Engineer: An arginine on a target helix meets tyrosines, aspartates and a loop backbone from our 75-residue minibinder. The target is replication protein A from Bacilli.

Target sequence: MNDIREANIEDTKPNQPNHTDHLQKQSDEEALKHLELQEMPEDTKRYMNNFSAKEIQIIKSVILKAKRSFNDLYGEVYMLEDMDDELFTVLKRFKGIMVKKQEKLENMQGYLMRSILSELEEMRSTNMRRKNFENSPLNVFKS

Starting binder: MTADELLEQLLDAFDEYVRENGPVPGTPDILTMLFYKFYDDINGPDPDDDEFSFPEVDEIRAAFVARAQERLAAA

The two are predicted to dock like this:
């Protein structure tokens, strides 16, 4: 009895170099974006997918510098997860301004840093007001 | 207001900050953070109200960082 298995010969032809290169570059960009976004918190990561891989590299660098500088100056230990809402809010507004002013991200890195640091200052101020009330003499349940 | 006038106001704010809080690390990242803190205090946070383009602000920031580093080294 003969083997009735058919080989699919349709795919024996190599893909054309231009078509294969286009698909490989698109796949490579998505892999690069995934790697760059691994350490970002969830809402921030999801929003950063709206940027190109090159833009994500720049934004990530600015975020990490801002976090480190902020923690070093104030003696804080905030993690990226602690600031997910703040980073998401900044990036959404930042994208809108970048489009409105028709500016390249490379020219707006300073404004991005400014926006992040301003949001972190507000976050810290809110946390300190809450902490001060909990430790206040007006808190009758404090021993 | 000119860029030179803004730079002098930023440096005045830096001198006052160091007077009130003590010296800060002279790393570019910390001084950049202080630059934006003082910039927002002087000009407000809305970029539509800024007299300077984004590249011009970057130039003023670089000058501020260099000048602040000199002041920290002299102290």
């Amino acid at each position: 009895m003969n083997d009735i298995r058919e080989a699919n010969i349709e795919d024996t032809k190599p893909n054309q170099p231009n078509h294969t290169d286009h698909l490989q570059k698109q796949s490579d960009e998505e892999a690069l974006k995934h790697l760059e976004l691994q350490e970002m918190p969830e809402d921030t990561k999801r929003y950063m997918n709206n940027f190109s891989a090159k833009e994500i590299q720049i934004i990530k660098s600015v975020i990490l510098k801002a976090k480190r500088s902020f923690n070093d100056l104030y003696g804080e230990v905030y993690m990226l997860e602690d600031m997910d809402d703040e980073l998401f809010t900044v990036l959404k507004r930042f994208k809108g301004i970048m489009v409105k002013k028709q500016e390249k991200l490379e020219n707006m890195q300073g404004y991005l840093m400014r926006s992040i640091l301003s949001e972190l200052e507000e976050m810290r101020s809110t946390n300190m007001r809450r902490k001060n009330f909990e430790n206040s003499p007006l808190n009758v349940f404090k021993s | 207001m000119t860029a030179d006038e803004l730079l002098e106001q930023l440096l005045d704010a830096f001198d006052e900050y160091v007077r009130e809080n003590g010296p800060v690390p002279g790393t570019p990242d910390i001084l950049t953070m202080l630059f934006y803190k003082f910039y927002d205090d002087i000009n407000g946070p809305d970029p539509d109200d800024d007299e300077f383009s984004f590249p011009e602000v970057d130039e003023i920031r670089a000058a501020f960082v260099a000048r602040a580093q000199e002041r920290l080294a002299a102290a």

Analyst: That is the target's R114. Every structure and binding effect here comes from a model's predictions, and none is measured. Each variant is compared with the working design, the best so far, and swaps are always in the binder.

Engineer: Y39 in helix 2 rests on the target's R114, and F54 in helix 3 on its K101, E103, M108 and Y111. Is Y39->R/F54->Y worth pursuing for binding?

Analyst: No, it is predicted to bind far worse, with no reliable placement. Arginine may repel R114, and the added hydroxyl may crowd F54's niche, but the effects aren't separated.

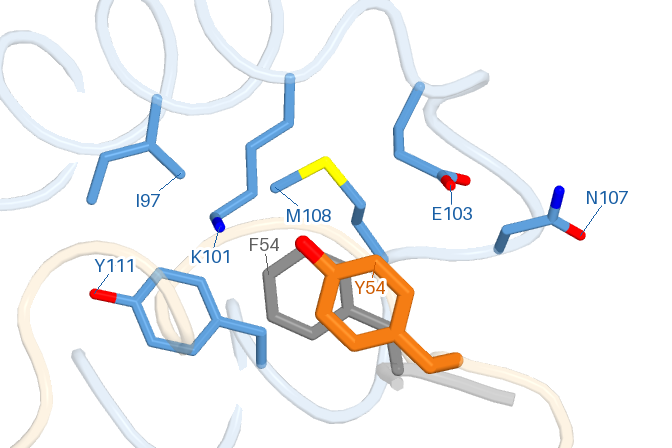
F54->Y overlaid on the earlier pose near K101, M108 and Y111, with the old side chain gray, the new one orange and target residues blue. Dashes in these pictures mark polar contacts in a single prediction; a bond that most other predictions lack is treated as absent in the text.

Engineer: M33 in helix 2 lies against target S69, F70, L73, Y74 and L117, while loop residue P45 grazes Y111 and R114. Tell me if M33->W/P45->I compromises binding.

Analyst: Yes, predicted binding is compromised, and the pose is uncertain. A rigid indole may not fit where flexible methionine does, though the loop swap could contribute.

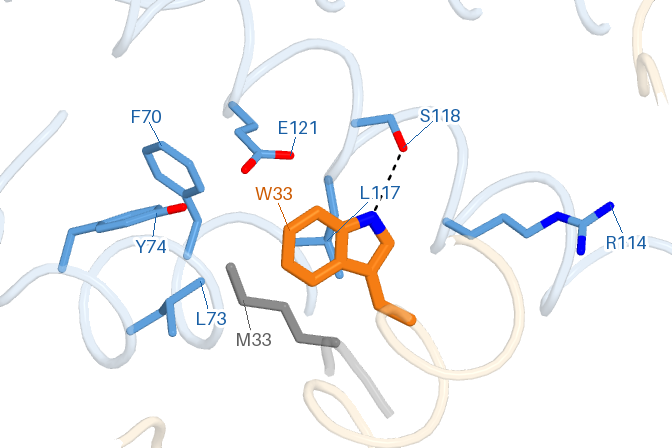
M33->W with target F70, L73, Y74 and L117.

Engineer: Loop residue V24 only brushes the target's L73, and Y39 leans on R114. What does V24->M/Y39->E do to affinity?

Analyst: It lowers predicted affinity sharply, leaving no dependable pose. Glutamate could in principle pair with arginine, but perhaps it cannot replace a ring's broad surface. V24->M clouds that reading.

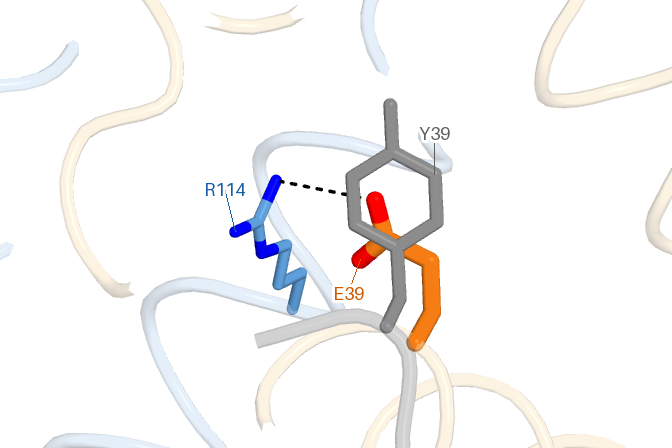
Y39->E with target R114.

Engineer: In helix 2, I30 touches target S69, D72 and L73. Y36 lies on G110, M113 and R114 and hydrogen-bonds to G110's backbone, and Y39 meets R114. Does I30->N/Y36->H/Y39->L lose affinity?

Analyst: Yes, much of the predicted affinity is lost, and the model cannot settle on a complex. The helix gives up nonpolar surface in several places, which plausibly adds up.

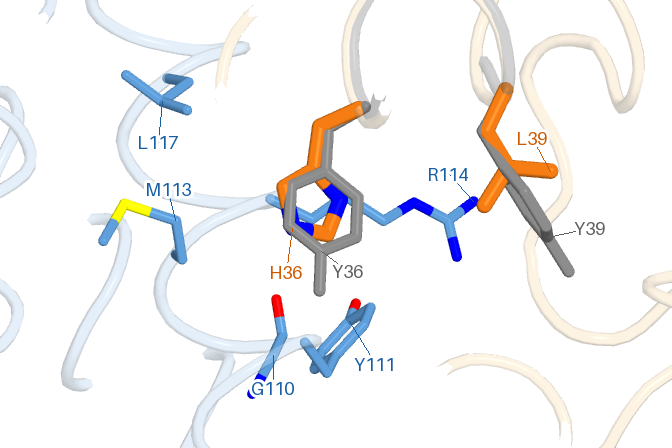
Y36->H and Y39->L overlaid on the earlier pose near target G110, M113 and R114.

Engineer: Is I30->V/Y39->K/D50->N worth pursuing? I30 covers the target's S69, D72 and L73, Y39 touches R114, and loop residue D50 forms a salt bridge with it.

Analyst: No, it is expected to bind worse, and its placement is unclear. Valine is shorter, and the other swaps make R114's surroundings more positive. Either could matter.

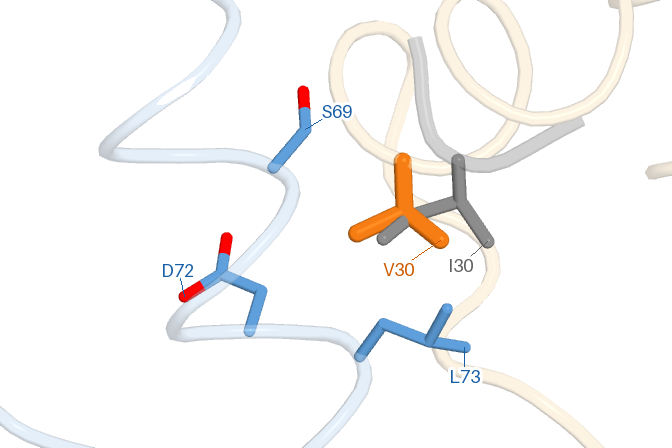
I30->V with target S69, D72 and L73.

Engineer: Tell me if F54->V alone compromises binding. That ring sits among the target's K101, E103, M108 and Y111.

Analyst: Yes, severely in the prediction, with no trustworthy pose. Valine is hydrophobic too, but probably too short to fill the space between M108 and Y111.

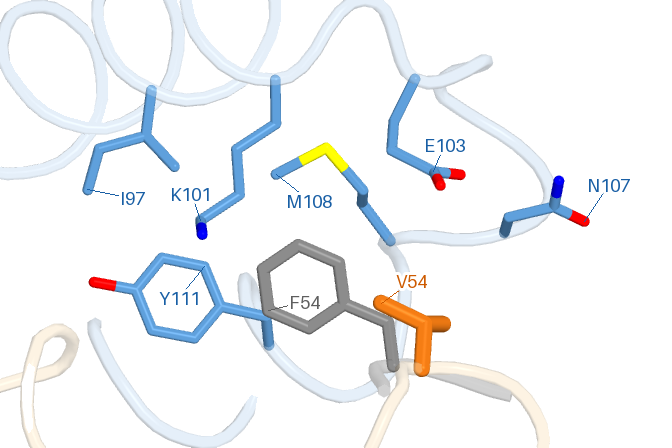
F54->V overlaid on the earlier pose near target K101, M108 and Y111.

Engineer: What does Y36->Q do to affinity? The tyrosine covers target G110, M113 and R114 and bonds to G110's backbone.

Analyst: It lowers computed affinity greatly, and no clear complex emerges. Glutamine can hydrogen-bond, but lacks a flat ring to cover the surface that glycine leaves open.

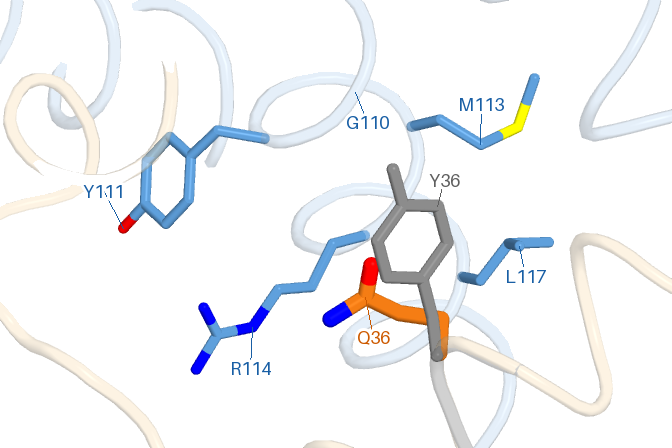
Y36->Q overlaid on the earlier pose near target G110, M113 and R114.

Engineer: Does Y36->M, at that same contact, lose affinity?

Analyst: Yes, the predicted loss is large and the docking unresolved. A flexible nonpolar chain apparently cannot stand in for tyrosine either.

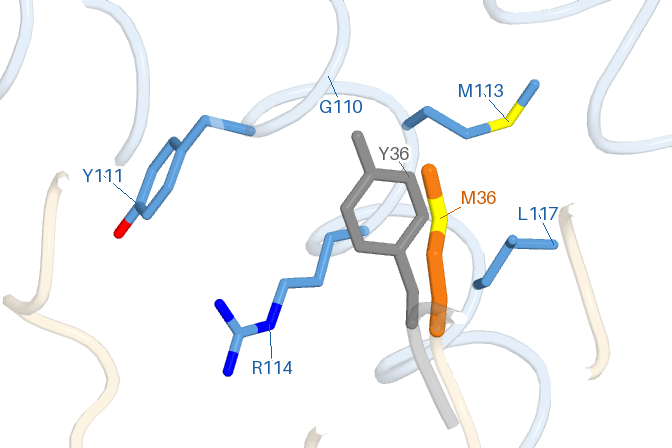
Y36->M with target G110, M113 and R114.

Engineer: Is M33->Y/P45->V worth pursuing? M33 nestles by the target's F70, L73, Y74 and L117, and P45 skims Y111 and R114.

Analyst: No, modelled binding is far worse, without a credible pose. An aromatic ring may again be awkward at 33, but both such variants also change P45, so blame stays open.

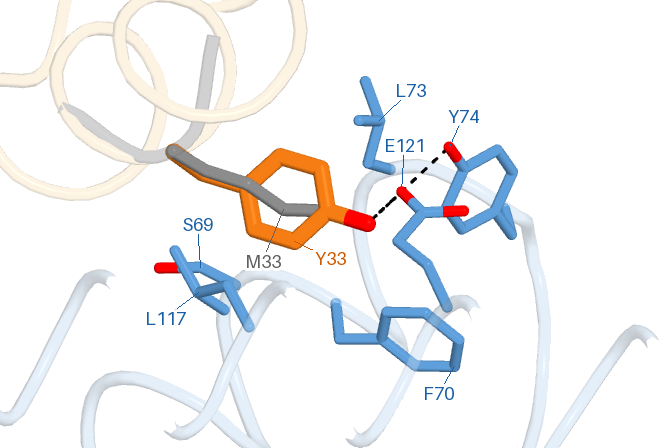
M33->Y with target F70, L73, Y74 and L117.

Engineer: Tell me if Y36->D/D58->Y compromises binding. Y36 covers target G110, M113 and R114, while D58 in helix 3 has only slight contact with N107 and G110.

Analyst: Yes, predicted binding is badly compromised, and the binder finds no definite position. Given the earlier single swaps, losing Y36 is the likelier cause.

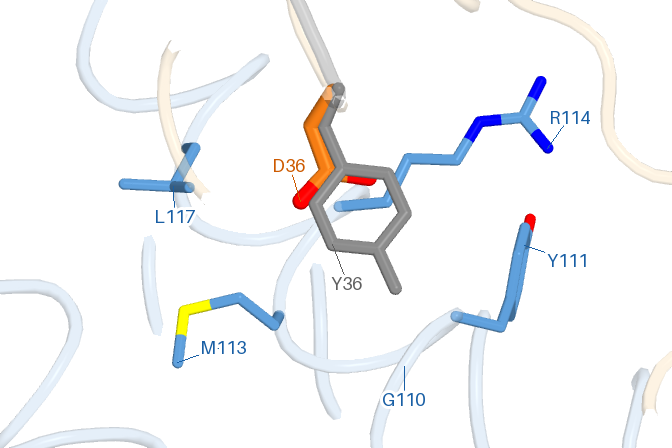
Y36->D overlaid on the earlier pose near target G110, M113 and R114.

Engineer: What does Y36->D by itself, at that patch, do to affinity?

Analyst: It lowers expected affinity steeply, again with an uncertain pose, so this swap is damaging without D58->Y. Aspartate probably leaves the patch uncovered, whatever attraction R114 offers.

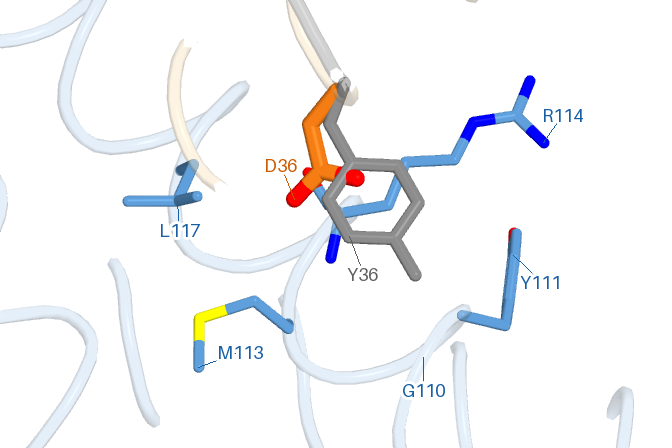
Y36->D alone, overlaid on the earlier pose near target G110, M113 and R114.

Engineer: Does Y36->L lose affinity? It replaces the same ring over the target's G110 and M113.

Analyst: Yes, heavily in the prediction, and no convincing arrangement appears. Polar, acidic and aliphatic replacements all fall short, suggesting that tyrosine's shape, and perhaps its hydroxyl, matters.

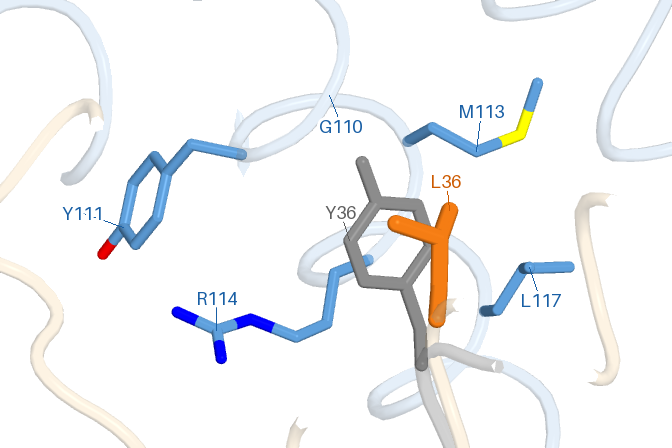
Y36->L with target G110, M113 and R114.

Engineer: In helix 2, D40 makes a salt bridge with the target's R114, and N43 has no lasting target contact. Is D40->N/N43->F worth pursuing?

Analyst: Yes, it is predicted to bind better and becomes the working design. N40 hydrogen-bonds to both R114's side chain and its backbone, while F43 makes no consistent contact. An amide can donate as well as accept hydrogen bonds, which may suit this spot, though neither swap is tested alone.

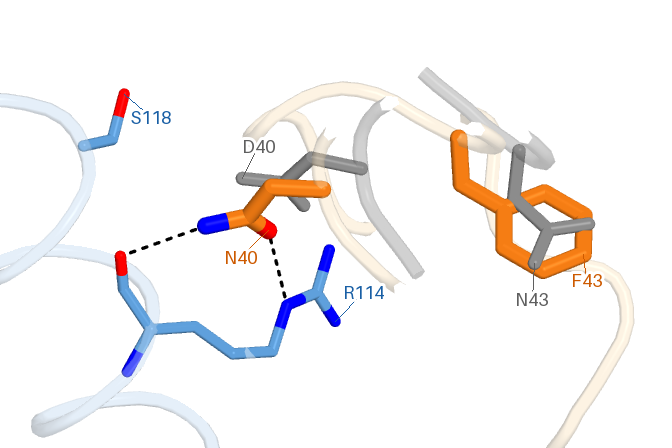
D40->N and N43->F with target R114 and S118.

Engineer: In this design's loop, P45's backbone hydrogen-bonds to the target's Y111, and P47 rests on I97, K101 and Y111. Tell me if P45->I/P47->V compromises binding.

Analyst: Yes, computed binding falls a long way, and the pose becomes doubtful. Removing both prolines may loosen the loop and disturb P47's snug fit.

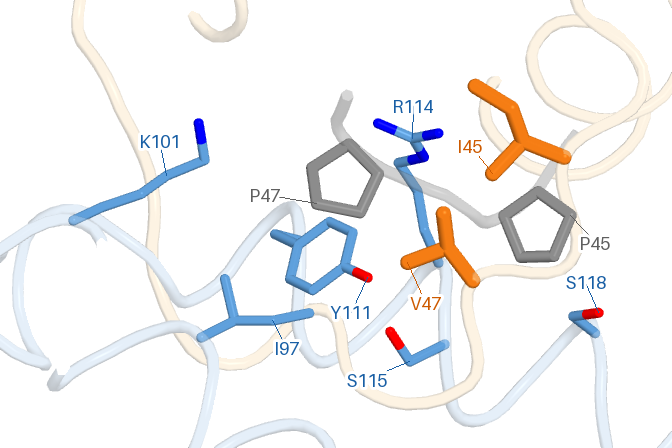
P45->I and P47->V overlaid on the earlier pose near target I97, K101 and Y111.

Engineer: What does P45->V alone do to affinity, given that backbone bond to the target's Y111?

Analyst: It lowers predicted affinity a great deal, with no secure placement. Valine has the same backbone carbonyl, so I suspect that in this sequence the loop's shape depends on proline.

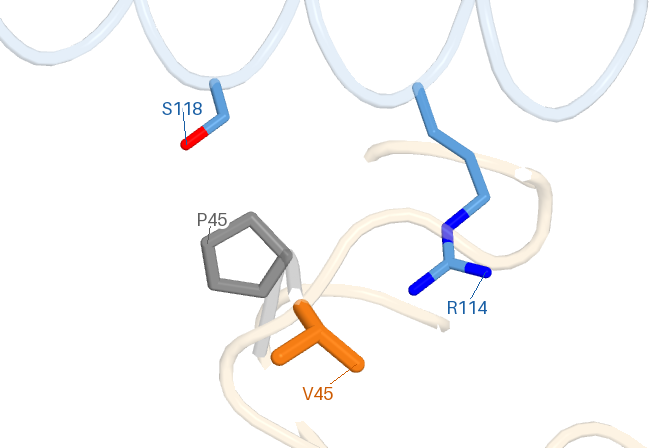
P45->V overlaid on the earlier pose near target R114 and S118.

Engineer: Does P23->L/P45->V lose affinity? Loop residue P23 has no regular target contact, and P45 bonds to the target's Y111.

Analyst: Yes, modelled affinity drops drastically and the complex stays ill-defined. P45->V already does that on this design, so we learn little about P23.

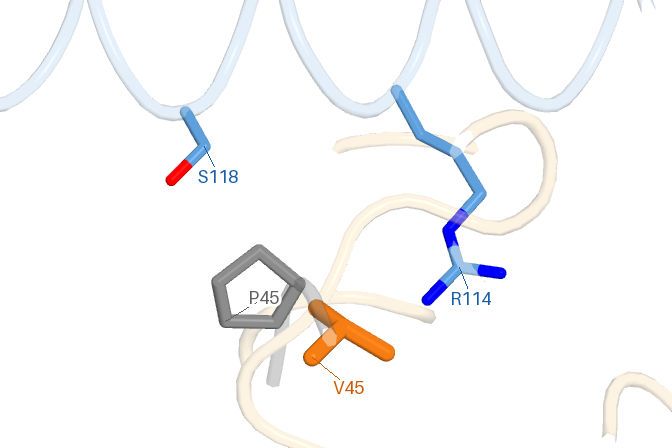
P45->V from the paired swap, overlaid on the earlier pose near target R114 and S118.

Engineer: Is D50->S worth pursuing? The loop's D50 forms a salt bridge with the target's R114.

Analyst: Yes, it is expected to bind better, so it joins the working design. S50 has no persistent target contact, and binder K37 loses a hydrogen bond to target Y74. The contacts don't explain the gain, but that salt bridge appears dispensable here.

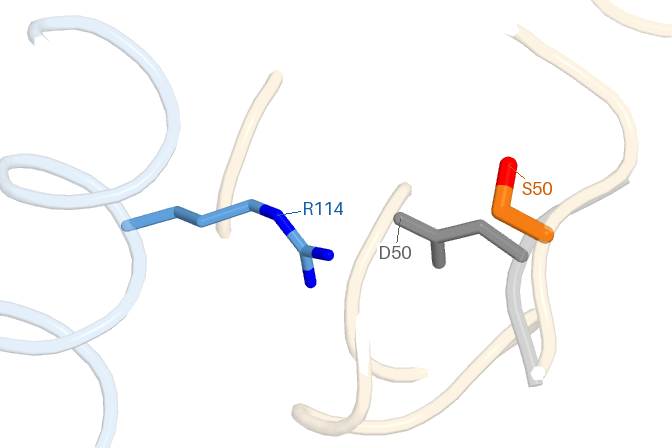
D50->S with target R114.

Engineer: K37 in helix 2 forms a salt bridge with the target's E121, P45 bonds to Y111, and loop residue D46 grazes R114. Tell me if K37->A/P45->W/D46->E compromises binding.

Analyst: Yes, predicted binding is far weaker, with no believable pose. Alanine cannot pair with E121, and tryptophan may crowd the loop, but the causes are entangled.

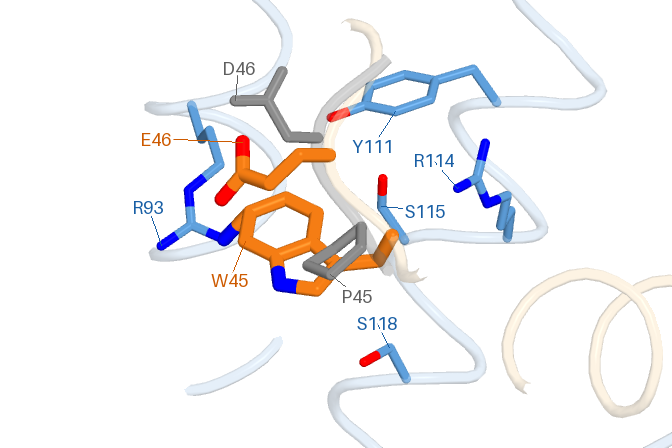
P45->W and D46->E with target Y111, R114 and S118.

Engineer: What does I42->R/P45->V/E51->P do to affinity? I42 in helix 2 and E51 in the loop make no stable target contacts, and P45 has its backbone bond to the target's Y111.

Analyst: It raises predicted affinity, and this becomes the working design. V45 keeps the bond, while R42 and P51 form no lasting contacts. Binder M33 gains target A66 and loses F70, binder I30 loses S69, and binder Y36 loses L117. Since P45->V hurt earlier, context evidently matters. P51 might stiffen the loop, but R42 or the inherited S50 could also make valine acceptable.

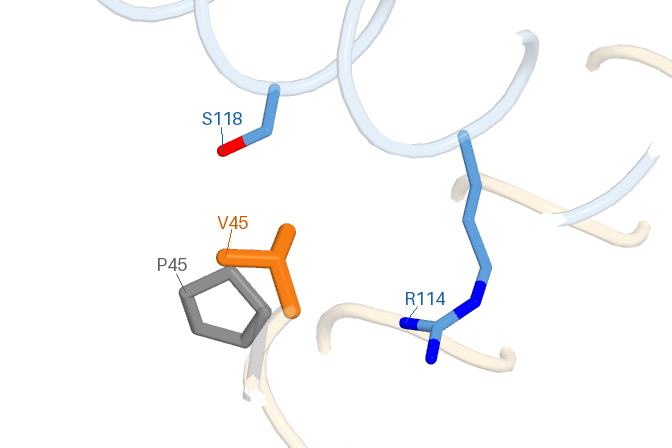
P45->V with target R114 and S118.

Engineer: Which design comes out best overall?

Analyst: That one, carrying D40->N/I42->R/N43->F/P45->V/D50->S/E51->P. It is predicted to bind far better than the start, with a confidently modelled interface.

Final binder: MTADELLEQLLDAFDEYVRENGPVPGTPDILTMLFYKFYNDRFGVDPDDSPFSFPEVDEIRAAFVARAQERLAAA

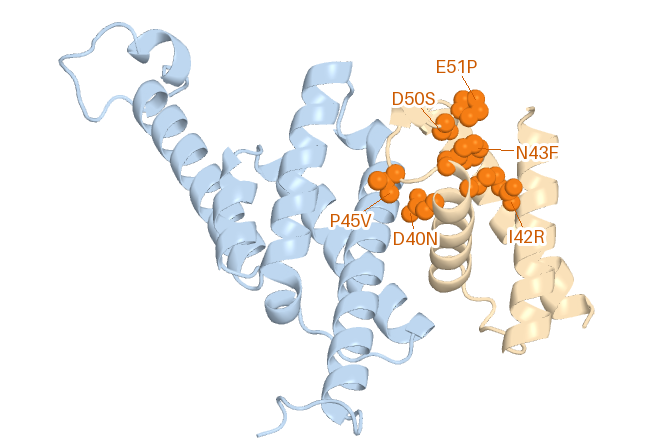
The final complex, target pale blue and binder pale orange, with side chains changed from the start as orange spheres.

Engineer: So what does this target want from a binder?

Analyst: The predictions most clearly favor the binder's Y36 over target G110, M113 and R114, and its F54 against M108 and Y111. Avoid smaller or nonaromatic replacements there.

Around the target's R114, they favor the binder's Y39 ring, N40 amide and G44 backbone, with serine preferred to aspartate at 50. Charge pairing with that arginine seems unnecessary. The binder's nonpolar I30, M33 and L34 cover target L73, and P47 fits against I97 and Y111. Salt bridges join binder K37 to target E121 and binder D48 to target K101.

Variants with aromatics at 33 or charges at 39 fare poorly, though always alongside other swaps. Position 45 offers its backbone to the target's Y111, and the predictions favor keeping proline there unless the neighboring sequence changes too.